# A minibinder against a Nudix hydrolase domain

The target is a Nudix hydrolase domain-containing protein from the Terrabacteria group: MTKIRPLALGVICRGDDLLVFEGRDHAKGETYHRPLGGGIEFGETAAEALHREFQEELAAELTSVEQIAVLENVFTFEGRPGHEIVFLFTADLIDKAFYERDEVGVVLDDGARVHWLPMADVASGKAILYPDGLADLLAARD

The starting design is a 71-residue helical minibinder: LKPRNENMTDAQRSEHIFAAYDILDNYDDDEVAGMTALELYNLLDAEYGSKGIEFDEEQIRTINKAYRGER

Here is the predicted structure of the unmutated complex.
């Protein structure tokens, strides 16, 4: 049974750059980018899930966590359907070393590249940022 | 699980992933979504291993995500 997933994502900015992982959709032939985060587990708030996911994915602690939106994300990935209700947060990383390098690391359990993505590359269409609507939402808050 | 095969193109990876879907369509989506990476690998290897198709870790994780509705 296909499920609707509650998801928590963290928008972390370094100036005009956004912290993302890089992924691939082979069916579409495209490289995409998304903020770090993940599924909300039973018994967690969205904020709790966000803290847990950043620890799991990047060994990173967050501060200044603020929920800024809830997005509906209906998509396909590798030819299969996906449906998420995204609790979107802004936050900062406590360890400032993450901000001092362009190649931040990898997602610890799957090896996906983590780096700072220039928002200008998203605006120009050079880079794909998911979920859909995120770039517009961030631009409107400017 | 075997490390990513660097000799395989994106098109070949997509073909292998869609071949996996042909077999996995015989299972409930929830069954597939609940499989570990090793369980999924063993299922696919039992069907395709004798045909010379071998799924690497990246493909297995991709299939897992796709059945779980993740990106």
């Amino acid at each position: 049974m296909t499920k609707i997933r509650p998801l928590a994502l963290g928008v972390i900015c370094r100036g005009d750059d956004l912290l993302v992982f890089e992924g691939r959709d082979h069916a579409k032939g495209e490289t995409y980018h998304r903020p770090l985060g993940g599924g909300i587990e039973f018994g967690e708030t969205a904020a709790e899930a966000l803290h847990r996911e950043f620890q799991e994915e990047l060994a990173a602690e967050l501060t200044s966590v603020e929920q800024i939106a809830v997005l509906e994300n209906v998509f396909t990935f590798e030819g299969r359907p996906g449906h998420e209700i995204v609790f979107l947060f802004t936050a900062d990383l406590i360890d400032k070393a993450f901000y001092e390098r362009d190649e931040v690391g990898v997602v610890l359990d799957d090896g996906a590249r983590v780096h700072w993505l220039p928002m200008a590359d998203v605006a120009s269409g050079k880079a794909i940022l998911y979920p859909d609507g995120l770039a517009d939402l961030l631009a409107a808050r400017d | 699980l075997k490390p990513r095969n660097e000799n395989m193109t994106d098109a070949q990876r997509s073909e292998h992933i869609f071949a996996a879907y042909d077999i996995l369509d015989n299972y409930d989506d929830d069954e597939v979504a609940g499989m570990t990476a090793l369980e999924l690998y063993n299922l696919l290897d039992a069907e395709y291993g004798s045909k010379g198709i071998e799924f690497d870790e990246e493909q297995i994780r991709t299939i897992n995500k796709a059945y779980r509705g993740e990106r």

The site spans target strands bearing R5, R24, Y32, R34, F75, F77, R80 and Y130, and loops bearing M1, H26, E78 and D110. Binder helix 1 runs past H26, E78 and R80, helix 2 meets the target's N-terminus, helix 4 crosses F77, and the tail ends among the aromatic rings.

All structures and effects here come from structure prediction, with no measurement of binding. Each variant is built on and compared with the incumbent, the best design so far. Mutations always refer to the binder.

## Around target R80

Variant 1 is S14→L/D29→Y/A66→D, and its predicted effect is negative. The model cannot place it reliably. The original residues touched target H26 (S14) and R80 (D29 by a salt bridge, A66 by packing), but the loss cannot be assigned to any one mutation.

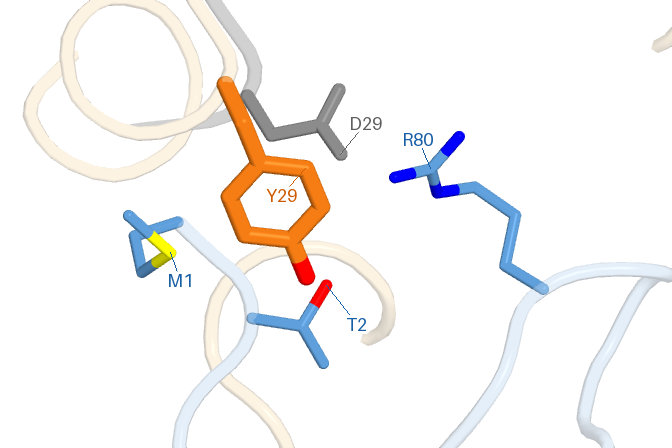
D29→Y overlaid on the earlier pose by target M1, T2 and R80, with the old side chain gray, the new one orange and target residues blue. The close-ups each come from a single predicted structure, whose polar contacts are dashed; the text counts only contacts that most of the models share.

For variant 2, D30→Q/G69→R, the predicted effect is negative. Binder Q30 gives up a hydrogen bond to the backbone of target M1. R69 bonds to the backbone of target P81 but brings positive charge close to R80, which may offset that gain.

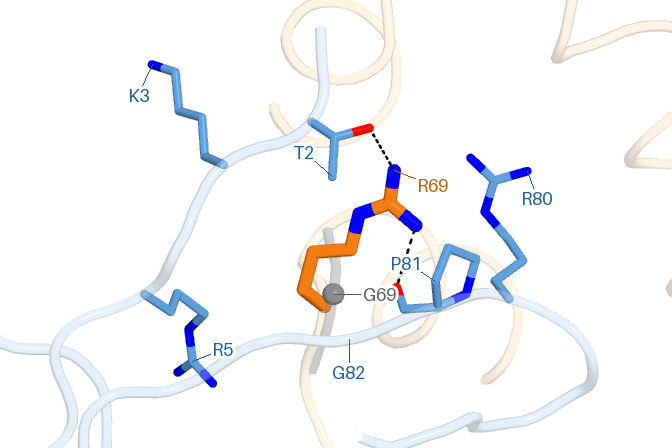
G69→R with target T2, K3, R5, R80, P81 and G82.

Variant 3, Y67→E/G69→I/R71→I, has a negative predicted effect. Binder E67 forms a salt bridge with target R80, while D29 loses its own. Neither isoleucine holds on to the target, so the contacts R71 made with target Y32, F75, F77 and Y130 disappear, a plausible cost.

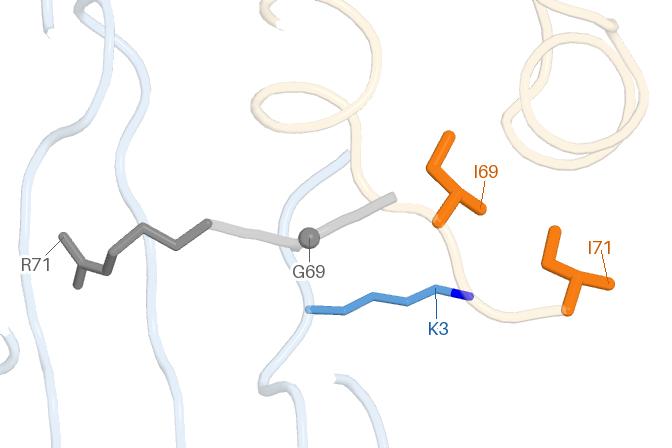
R71→I and G69→I near target K3, with the old binder overlaid on the new pose.

D29→E alone, variant 4, is predicted to be about neutral. The longer acid keeps the salt bridge to target R80 and adds hydrogen bonds to M1 and T2. These extra contacts bring no clear benefit, and the starting design remains the incumbent.

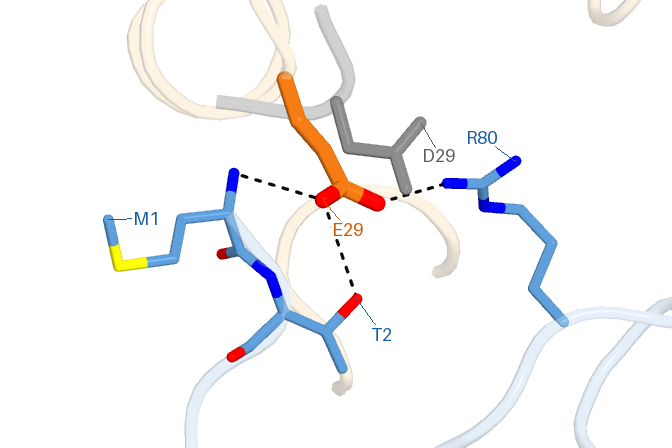
D29→E with target M1, T2 and R80.

## The face at target F77 and E78

Variant 5 is A66→V, and the predicted effect is positive. Alanine reached only target R80, whereas valine also lies against F77 and E78, probably filling space between the ring and the aliphatic parts of the charged side chains. Binder D25 replaces D29 as the partner of R80, and D30 pairs with target K3. This becomes the incumbent.

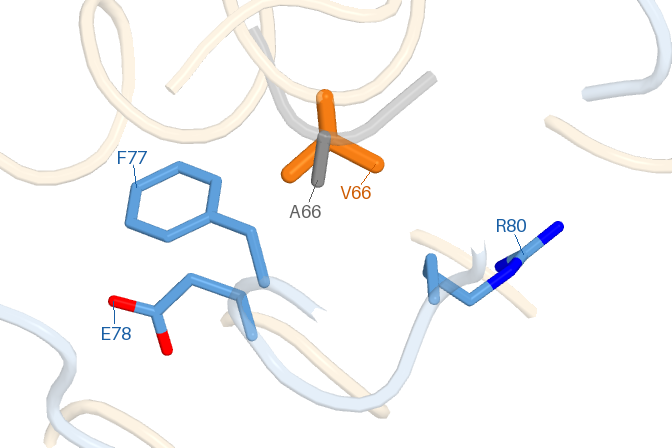
A66→V with target F77, E78 and R80.

With S14→A/F18→M/D25→E, variant 6, the predicted effect is strongly negative. Binder A14 still meets target H26, but M18 only grazes E78, where phenylalanine rested. E25 keeps its charge yet loses the R80 salt bridge, and binder T62 leaves target F77. Several losses may add up here.

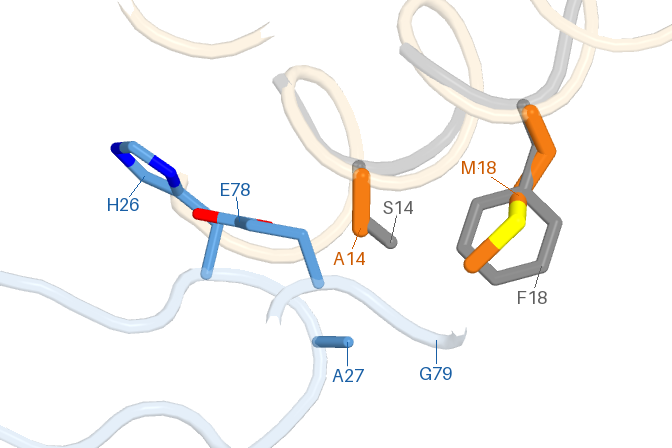
F18→M and S14→A with target H26, A27, E78 and G79.

## The interface rim and the binder's tail

The predicted effect of variant 7, H16→L/D29→E/Q59→L, is positive. Binder E29 lies against target M1 and hydrogen-bonds to T2, and I17 now meets target E78. Positions 16 and 59 make no lasting target contact before or after, though leucine may favor their helices. D29→E was neutral in an earlier background, so the source of the gain is unclear. All three mutations carry forward.

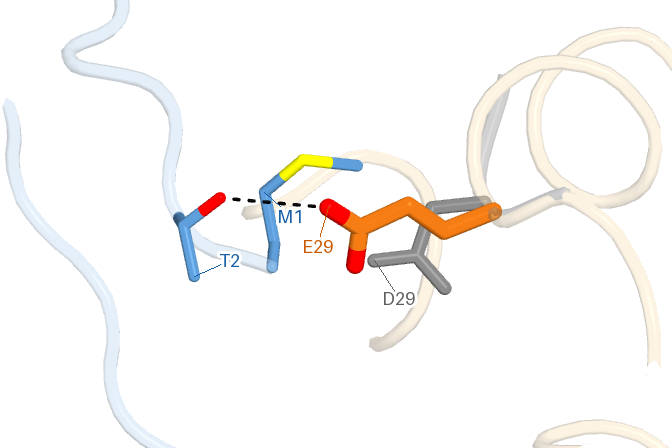
D29→E with target M1 and T2.

Variant 8 combines R61→H/R71→Q, with a positive predicted effect. Binder H61 touches target D110, as arginine did. Q71 keeps the aromatic contacts, hydrogen-bonds to target R34 and N73, and bonds through its backbone to Y32. A neutral amide also removes the positive charge near target K28. That suggests Q71 matters more, although it is not tested alone. The incumbent takes both mutations.

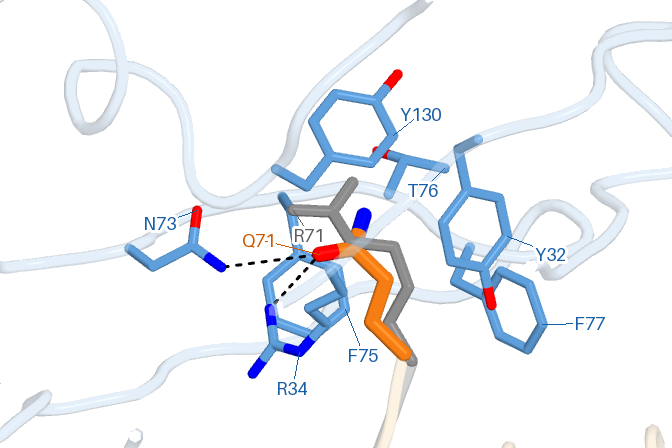
R71→Q with target Y32, R34, N73, F75, T76, F77 and Y130.

Y21→Q/E29→H, variant 9, has a strongly negative predicted effect, and no dependable binding mode emerges. It removes both the tyrosine that bonded to the backbone of target E78 and rested against R80, and the glutamate that held M1 and T2. Either could be responsible.

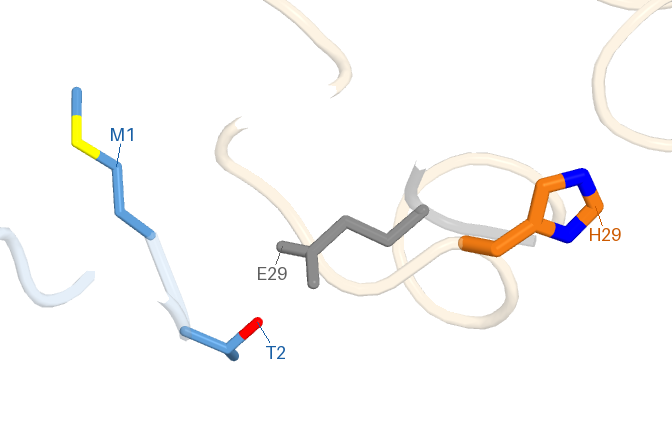
E29→H with target M1 and T2.

For variant 10, D25→S/E70→R, the predicted effect is large and negative. Binder S25 loses the salt bridge to target R80; E29 takes it over but drops its hydrogen bond to T2. R70 only brushes the target, in a region where R5 and R34 may disfavor another cation. Binder T62 and K65 both leave target F77.

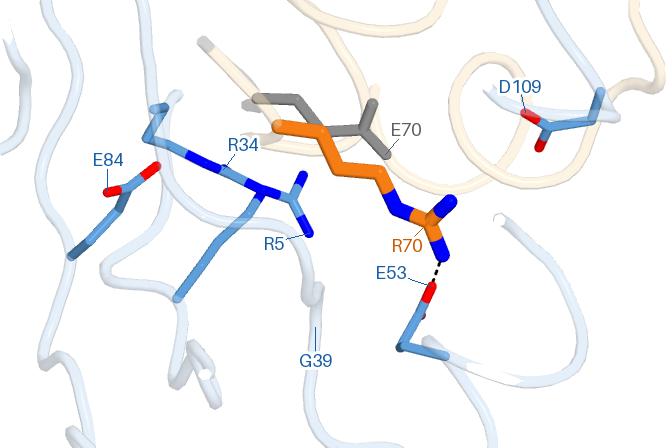
E70→R with target R5, R34, G39, E53, E84 and D109.

## Helices 1 and 4 along target H26 to R80

Variant 11 is V66→W, and the predicted effect is strongly negative. Tryptophan touches target F77 and R80 but no longer E78, and binder Q71 loses its contacts with target Y32 and Y130 and its bond to R34. Since valine improves on alanine here, the likely reading is a small space that the indole overfills, displacing the tail.

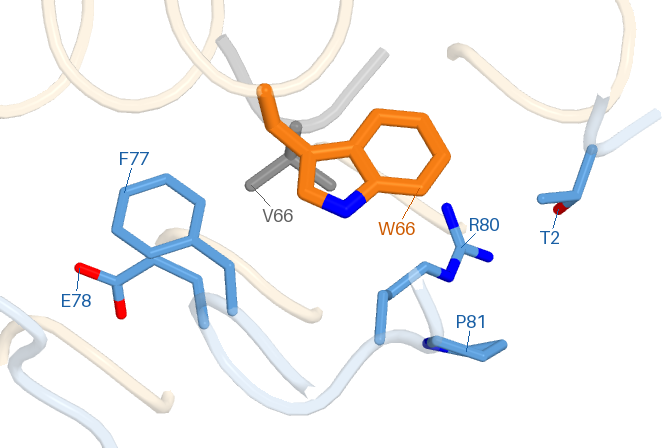
V66→W with target T2, F77, E78, R80 and P81.

A large negative effect is predicted for variant 12, D10→N/I17→P/K65→F. Its placement on the target is uncertain. Asparagine cannot keep the salt bridge from binder D10 to target R24, proline may distort helix 1 where I17 met target E78, and phenylalanine replaces a lysine that lay along target F77. These effects cannot be separated.

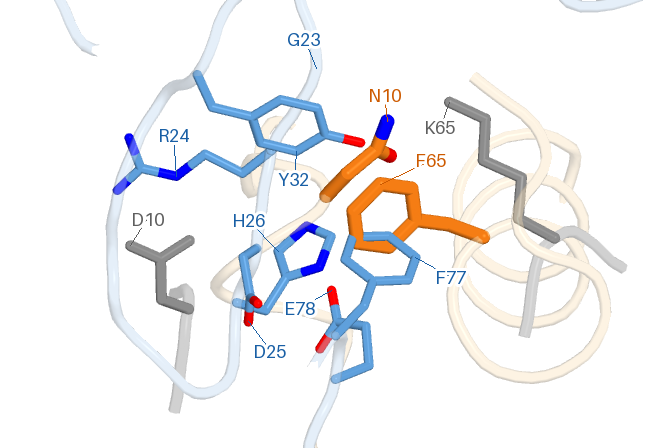
K65→F and D10→N overlaid on the earlier pose, with target G23, R24, D25, H26, Y32, F77 and E78.

Variant 13, D10→L/Y67→Q, is strongly negative in prediction. Again the model settles on no trustworthy complex. Binder Y67 was only marginally in contact, whereas D10 paired with target R24 and touched H26 and G29. Together with variant 12, this points to the acid at position 10, without isolating it.

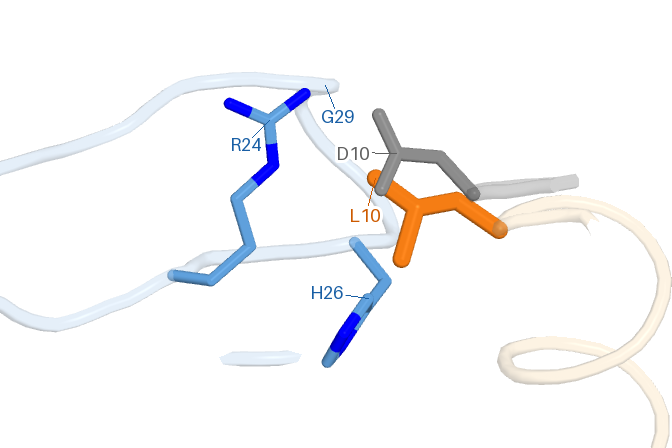
D10→L overlaid on the earlier pose, with target R24, H26 and G29.

For Y21→K alone, variant 14, the predicted effect is strongly negative. The binder adopts a different pose, with K21 making no stable contact. Lysine offers neither a flat ring for target R80 nor a compatible charge, and the bond to the E78 backbone is gone.

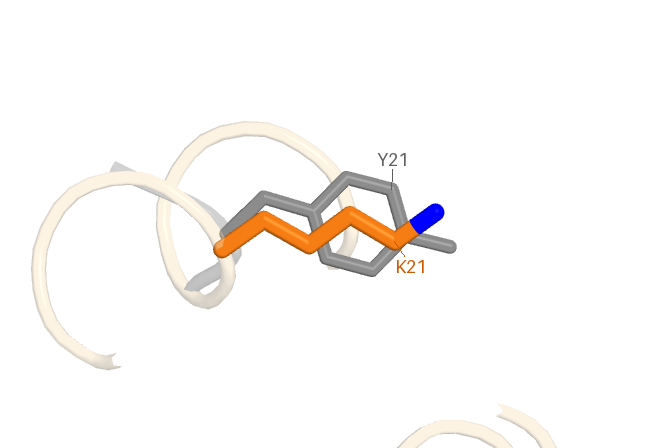
Y21→K, with the old binder overlaid on the new pose and no target residue close enough to draw.

## The tail near target R5 and R34

Variant 15, M8→Y/Y21→F/E70→D, leaves the prediction essentially unchanged, and the incumbent stays. Binder position 8 remains off the interface. F21 keeps contact with target R80 without bonding to E78, suggesting that the ring matters more than the hydroxyl, though other changes could be compensating. D70 gains salt bridges to target R5 and R34 but approaches the like-charged E84, and binder Q71 loses its R34 bond.

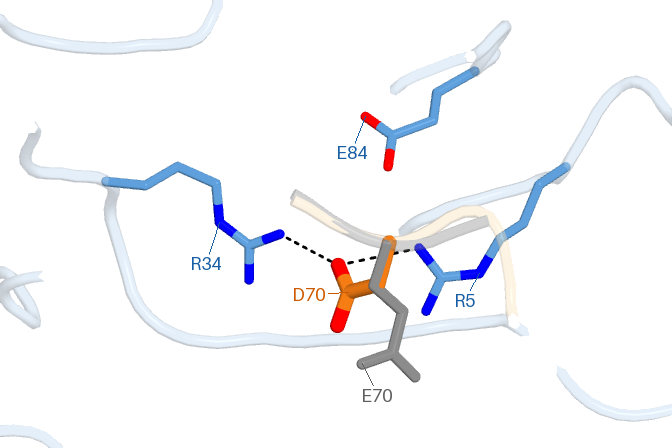
E70→D with target R5, R34 and E84.

E29→T/Q71→W, variant 16, gives a large negative predicted effect. The shorter T29 loses the hydrogen bonds to target M1 and T2. W71 keeps the aromatic contacts and bonds to target E84 and, through its backbone, R34, but drops the bonds to Y32 and N73. Binder H61 also leaves target D110, and K65 leaves F77. Either mutation may account for the decline.

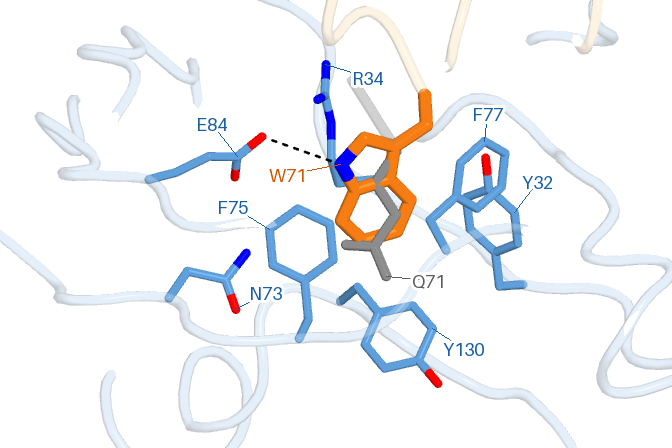
Q71→W with target Y32, R34, N73, F75, F77, E84 and Y130.

Variant 17 is R13→H/R68→K, and its predicted effect is negative. Binder H13 still touches target H26, but E58 loses its hold on that residue. The backbone bond from position 68 to target R5 disappears, as does the bond from binder Q71 to R34. Lysine has the same backbone as arginine, so a small shift in position seems the likely cause.

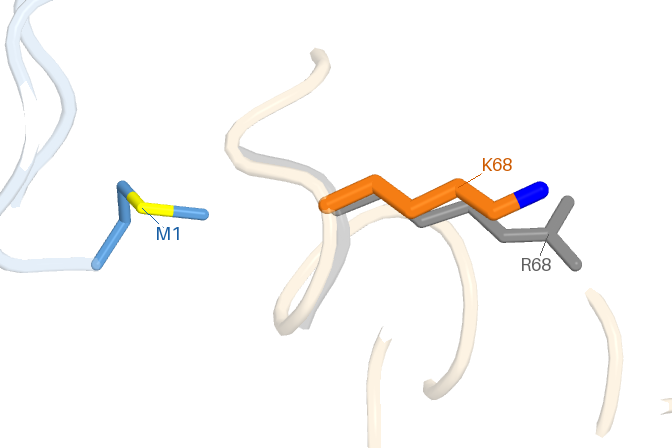
R68→K with target M1.

## What the target wants

The best design is variant 8, carrying H16→L/D29→E/Q59→L/R61→H/A66→V/R71→Q. Its interface is modelled confidently, and the predicted effect relative to the start is strongly positive: LKPRNENMTDAQRSELIFAAYDILDNYDEDEVAGMTALELYNLLDAEYGSKGIEFDEELIHTINKVYRGEQ

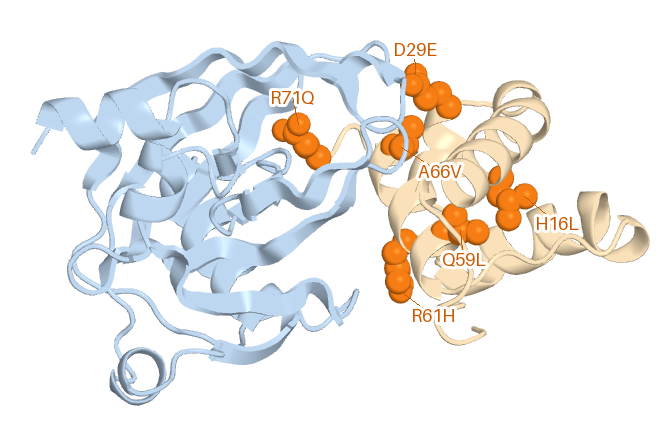
The final complex, with the target pale blue, the binder pale orange and side chains that differ from the start as orange spheres.

The clearest evidence comes from single mutations. The predictions favor a compact hydrophobic side chain at binder position 66, against target F77, E78 and R80: valine does better than alanine or tryptophan. At position 21 they favor tyrosine over lysine beside target R80, and phenylalanine appears tolerable.

The remaining preferences are inferred from combined mutations. The predictions favor aspartate at binder 10 for target R24, aspartate at 25 for R80, and glutamate at 29 for M1 and T2. At 71 they favor glutamine, which lies among the target's aromatic rings while hydrogen-bonding to R34 and N73. The better designs also keep binder R13 and E58 at target H26, and T62 against F77.

The changes to avoid, on these predictions, are added positive charge near target R80, R5 or R34, a bulky ring at binder 66, proline within helix 1, and removal of the acids facing R24 and R80. Extra polar contacts alone do not reliably improve predicted binding.